Biochemist: What is the target, and where does the binder sit?

Structural biologist: It is a PadR family transcriptional regulator from Bacillota. The site is a mostly helical surface with adjoining loops, mixing hydrophobic and charged side chains. All structures and binding effects here are computed rather than measured.

Biochemist: The target sequence is: MYKNERNRQFPSKLSTTSFVKLYILHLLTEKSYYGNEIIDEIKSRLNNKWEPSPGMIYPLLRELEDNNYIHGWWQEPDKRSIRHYKITDIGYEHYKKIKLLYHSSLEDSLTIIKNTLKDIYKSK

Our first lead, a 75-residue minibinder, is: MQELIRELEITAAFIELMQEEVANDRKSVRRLRRQGKIRYAADWEGYLAEAQNELRNDQAEYRDIYAELMEAMAQ

Every edit is in the binder. What does p.Glu50Gln do?

Structural biologist: Glu50, in helix 2, lies against target Ser15 and Thr16 and hydrogen-bonds to the latter. Predicted binding is essentially unchanged. Glutamine keeps the hydrogen bonding, so the charge seems dispensable.

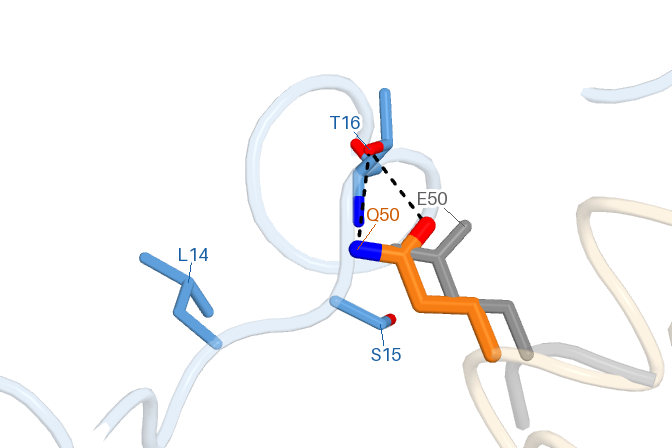
The p.Glu50Gln edit, with the old side chain gray, the new one orange, and target Leu14, Ser15 and Thr16 blue. These views use one predicted model apiece and draw its polar contacts as dashes; the text counts only contacts that most of the models share.

Biochemist: And p.Leu17Met?

Structural biologist: Leu17, in helix 1, rests on target Ile98 and Tyr102. The mutant is predicted to bind about as well. Methionine also reaches target Leu101, but either hydrophobic side chain apparently suffices.

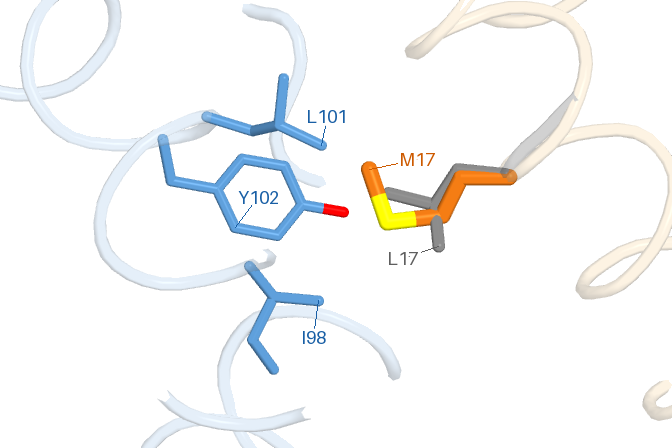
The p.Leu17Met edit beside target Ile98, Leu101 and Tyr102.

Biochemist: What about p.Glu68Gln?

Structural biologist: Glu68, late in helix 2, forms a salt bridge with target Arg6. The edit is expected to be neutral. That bridge disappears, as does binder Glu7's to the same arginine, suggesting neither contributes much.

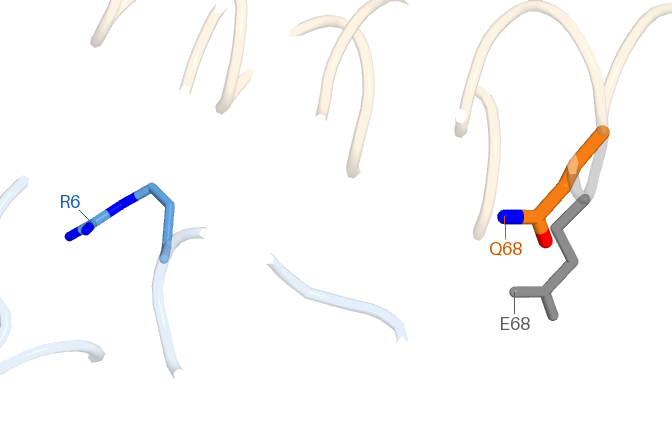
The p.Glu68Gln edit near target Arg6.

Biochemist: Suppose we combine p.Arg31Tyr and p.Glu54Trp.

Structural biologist: Arg31, in helix 1, pairs with target Asp66 but lies against the like-charged target Arg62; Glu54, in helix 2, touches target Lys13. Predicted binding stays level. Tyrosine removes both repulsion and salt bridge, while tryptophan spreads across target Gln9, Ser12, Lys13 and Ser15. Gains and losses may cancel.

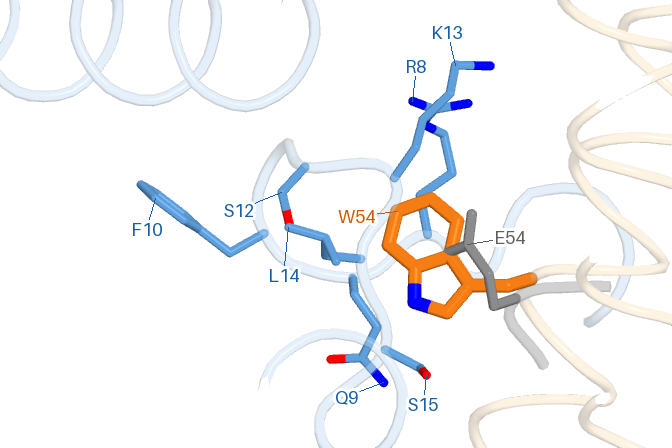
The p.Glu54Trp edit with target Gln9, Ser12, Lys13 and Ser15.

Biochemist: And p.Tyr47Thr with p.Glu54Ala?

Structural biologist: Tyr47, in helix 2, covers target Thr17 and Met56, and Glu54 meets target Lys13. The pair is predicted to diminish binding. The mutant cannot be placed reliably; lost aromatic packing is a plausible cause, though neither edit is isolated.

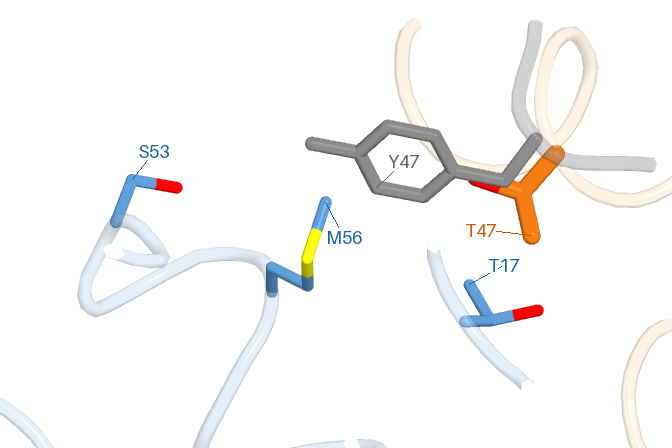
The p.Tyr47Thr edit near target Thr17, Ser53 and Met56.

Biochemist: How about p.Leu32Glu with p.Asp64Phe?

Structural biologist: Leu32, in helix 1, sits on target Pro59, while Asp64, in helix 2, grazes target Arg6. Together the edits are expected to hurt. No dependable arrangement emerges. A charge may suit the nonpolar proline ring poorly, but the phenylalanine could also matter.

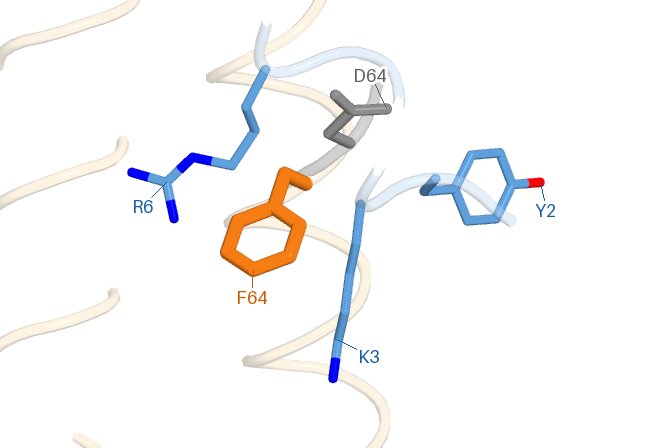
The p.Asp64Phe edit with target Tyr2, Lys3 and Arg6.

Biochemist: What does p.Glu7Gln do?

Structural biologist: Glu7, early in helix 1, pairs with target Arg6. Little change in binding is predicted. Glutamine makes no lasting contact, again suggesting that this salt bridge is expendable.

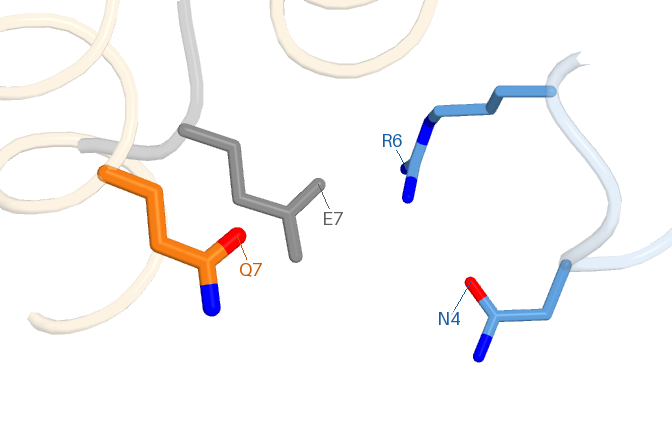
The p.Glu7Gln edit near target Asn4 and Arg6.

Biochemist: And p.Met18Arg?

Structural biologist: Met18, in helix 1, only brushes target Ser15 and Ser18. The edit is predicted to boost binding, and this mutant becomes the current lead. Arginine hydrogen-bonds to the backbone of target Lys13. That apparently outweighs losing binder Glu50's hydrogen bonds to target Thr16 and binder Glu54's contact with target Lys13.

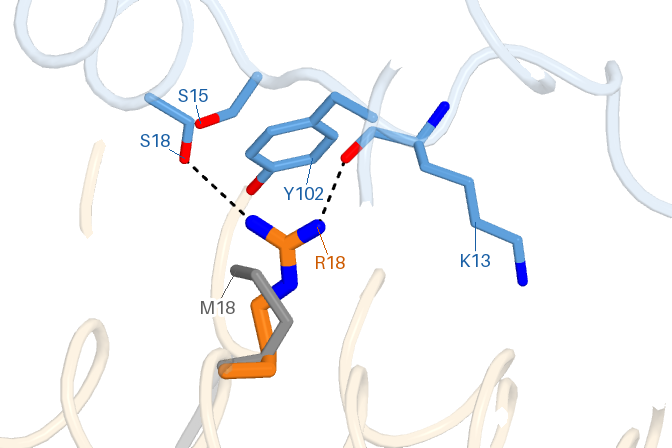
The p.Met18Arg edit among target Lys13, Ser15, Ser18 and Tyr102.

Biochemist: On that lead, what about p.Tyr40His with p.Trp44Val?

Structural biologist: Both sit in helix 2. Tyr40 touches target Gly55; Trp44 hydrogen-bonds to that glycine's backbone and nestles among target Thr17, Met56, Pro59 and Leu60. The mutant is predicted to bind far worse. Its placement is uncertain, but valine probably cannot fill the tryptophan's space. This pair alone cannot apportion the loss.

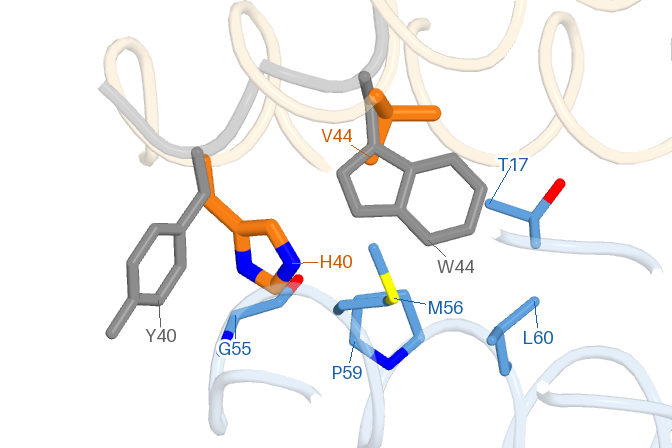
The p.Tyr40His and p.Trp44Val edits laid onto the earlier design's pose, with target Thr17, Gly55, Met56, Pro59 and Leu60.

Biochemist: And p.Leu32Lys?

Structural biologist: Leu32 rests on target Pro59. Lysine is expected to hurt. It only skims the proline, and binder Arg31 loses its bridge to target Asp66, although hydrogen bonds appear elsewhere. As with glutamate earlier, a charged group seems a poor substitute for hydrophobic packing.

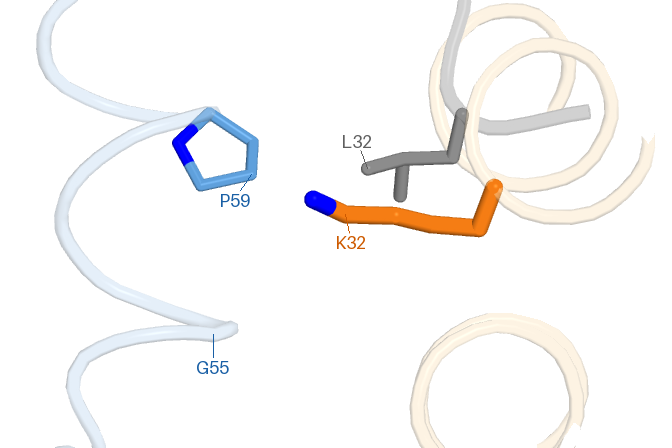
The p.Leu32Lys edit beside target Gly55 and Pro59.

Biochemist: What happens with p.Asp64Glu?

Structural biologist: In the current lead, Asp64 lies against target Arg6. The mutant is predicted to bind similarly. Glutamate keeps that contact and adds a salt bridge to target Arg8, perhaps too exposed to water to matter.

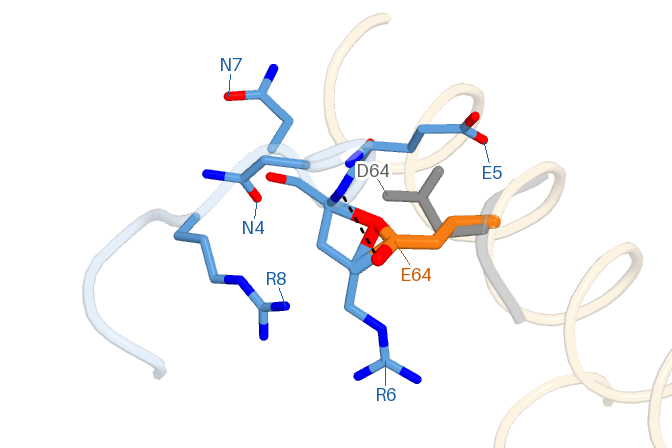
The p.Asp64Glu edit near target Arg6 and Arg8.

Biochemist: And p.Ser28Arg?

Structural biologist: Ser28, in helix 1, makes only glancing contact with target Pro59 and Glu63. The edit is predicted to diminish binding sharply. Arginine meets the proline and forms a salt bridge with the glutamate, but binder Arg31 loses its packing and salt bridge, and binder Leu32 leaves the proline. The bulk probably displaces these neighbors.

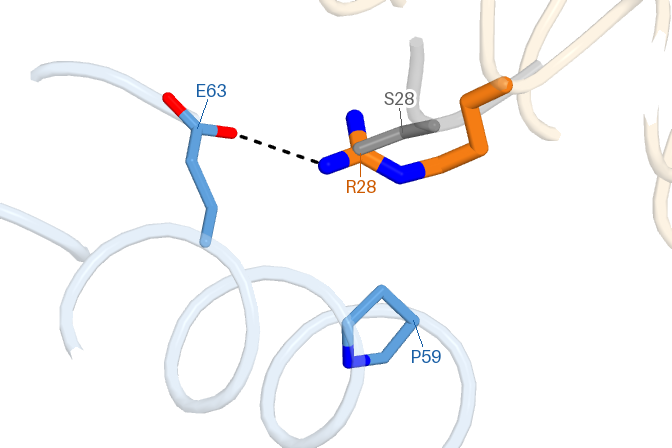
The p.Ser28Arg edit beside target Pro59 and Glu63.

Biochemist: What about p.Arg18Phe?

Structural biologist: Arg18 hydrogen-bonds to target Lys13's backbone. Phenylalanine is expected to neither help nor hurt, so arginine stays. The ring leans on that lysine, and binder Glu21 and Glu50 gain hydrogen bonds. Positive charge seems unnecessary here.

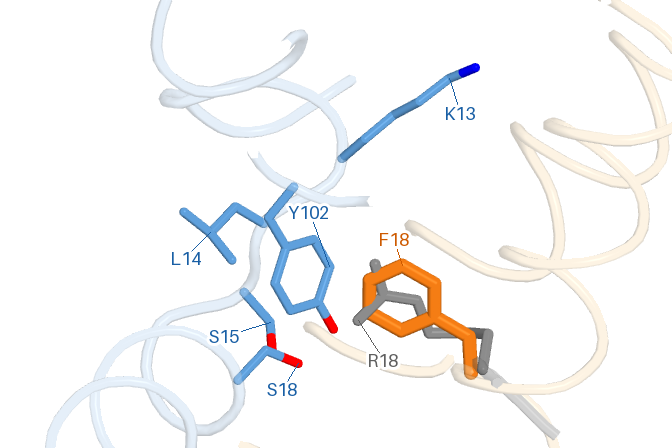
The p.Arg18Phe edit with target Lys13, Ser15 and Tyr102.

Biochemist: And p.Arg18Asn?

Structural biologist: Starting from the same backbone hydrogen bond, this mutant is predicted to bind worse. Asparagine holds no steady contact, although binder Glu21 and Glu50 again gain hydrogen bonds. Engaging target Lys13 may be what separates arginine and phenylalanine from asparagine and methionine.

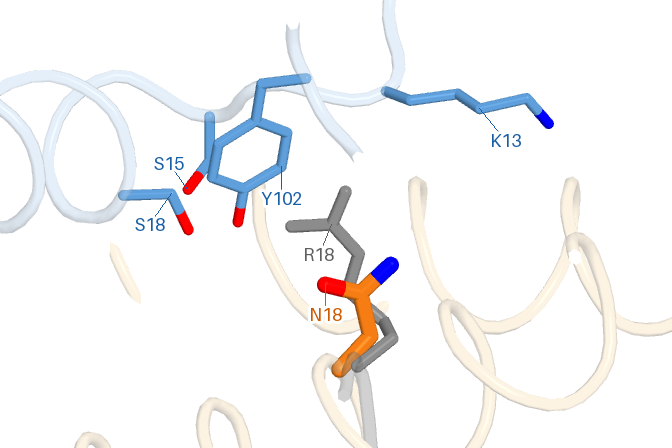
The p.Arg18Asn edit with target Lys13, Ser15, Ser18 and Tyr102.

Biochemist: How does p.Tyr40Arg fare?

Structural biologist: Tyr40 lies over target Gly55. The edit is predicted to diminish binding. Arginine still touches the glycine, but binder Leu32 comes off target Pro59. A flat ring may seat this region better than a flexible, charged chain.

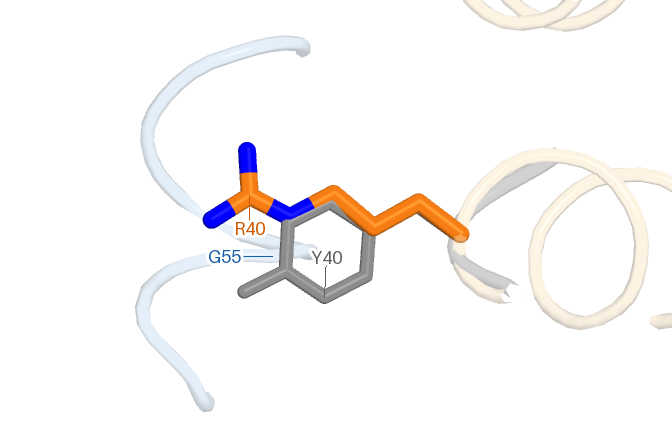
The p.Tyr40Arg edit beside target Gly55.

Biochemist: And p.Asp64His?

Structural biologist: Asp64 contacts target Arg6. Predicted binding holds steady. Histidine keeps the contact, while binder Trp44 slips off target Thr17 without evident cost. Position 64 looks fairly tolerant.

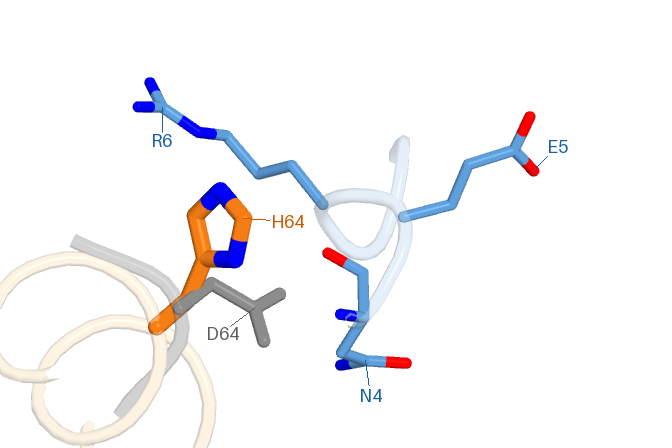
The p.Asp64His edit near target Asn4, Glu5 and Arg6.

Biochemist: What about p.Trp44Val alone?

Structural biologist: Trp44 contacts target Thr17, Met56, Pro59 and Leu60 and bonds to target Gly55's backbone. Valine is expected to hurt greatly. No trustworthy placement remains, presumably because valine offers neither the broad ring nor its hydrogen-bond donor. This edit could by itself explain the earlier double mutant's result.

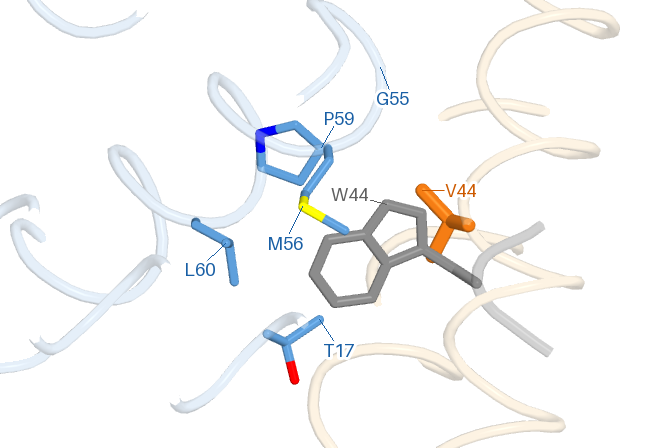
The p.Trp44Val edit among target Thr17, Gly55, Met56, Pro59 and Leu60.

Biochemist: And p.Phe14Tyr with p.Glu54Ile?

Structural biologist: Phe14, in helix 1, lies against target Lys13, Leu101 and Tyr102; Glu54 now touches target Ser15. The mutant is predicted to bind better, so both edits join the current lead. Both keep their packing, tyrosine adds a hydrogen bond to target Leu101's backbone, and binder Glu21 and Glu50 gain hydrogen bonds. The new hydroxyl may contribute, but neither edit can be credited separately.

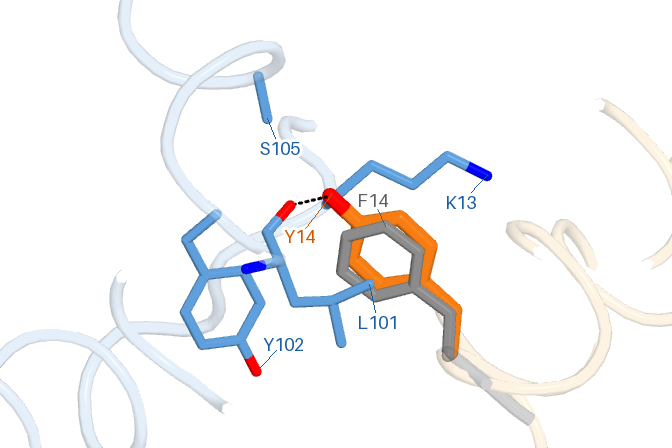
The p.Phe14Tyr edit with target Lys13, Leu101, Tyr102 and Ser105.

Biochemist: What does p.Asp25His do?

Structural biologist: Asp25, in helix 1, sits close to another negative charge, target Glu63. The edit is expected to help and is kept. Histidine hydrogen-bonds to target Thr17 and Glu63. Binder Asn24 switches its hydrogen bond from target Glu63 to Asn67, and binder Ser28 bonds to that glutamate instead. Replacing repulsion with hydrogen bonding likely outweighs some lost contact at binder Trp44 and Glu50.

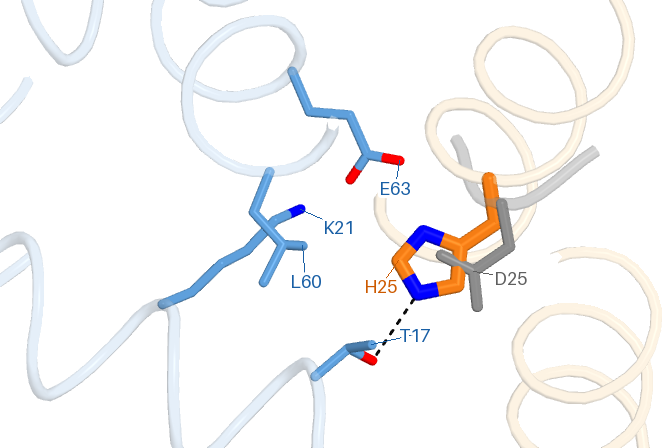
The p.Asp25His edit among target Thr17, Lys21, Leu60 and Glu63.

Biochemist: Which design comes out best overall?

Structural biologist: The one carrying p.Phe14Tyr, p.Met18Arg, p.Asp25His and p.Glu54Ile. It is predicted to bind far better than the starting design, with a confidently modelled interface. Its sequence is: MQELIRELEITAAYIELRQEEVANHRKSVRRLRRQGKIRYAADWEGYLAEAQNILRNDQAEYRDIYAELMEAMAQ

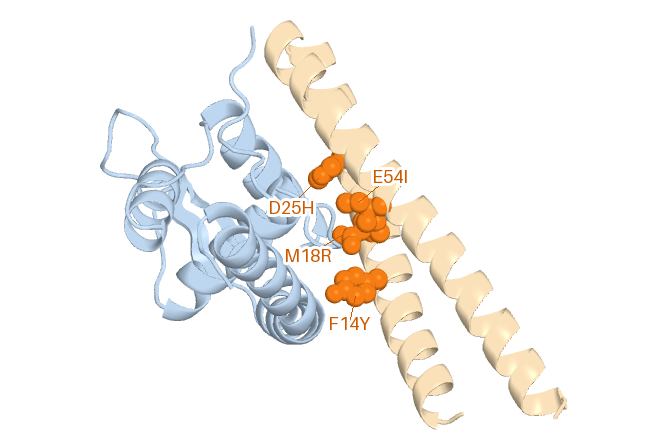
The final complex, with the target pale blue, the binder pale orange, and side chains that differ from the start as orange spheres.

Biochemist: So what does this target want from a binder?

Structural biologist: The predictions favor hydrophobic cover over the target's surface from Gly55 to Leu60: binder Trp44 above all, supported by Leu32, Tyr40 and probably Tyr47. Against target Ile98, Leu101 and Tyr102, leucine or methionine serves at binder position 17, beside an aromatic at 14, where tyrosine is favored in combination with binder Ile54.

They also favor a side chain at binder position 18 that engages target Lys13, such as arginine or phenylalanine, and histidine rather than an acid at binder position 25, facing target Glu63. Salt bridges to target Arg6 and Arg8 appear to add little. The changes to avoid, by these predictions, are shrinking binder Trp44, putting a charge at 32 or asparagine at 18, and placing arginine at 40 or 28. At 28, the small serine is much preferred even though arginine offers a new salt bridge.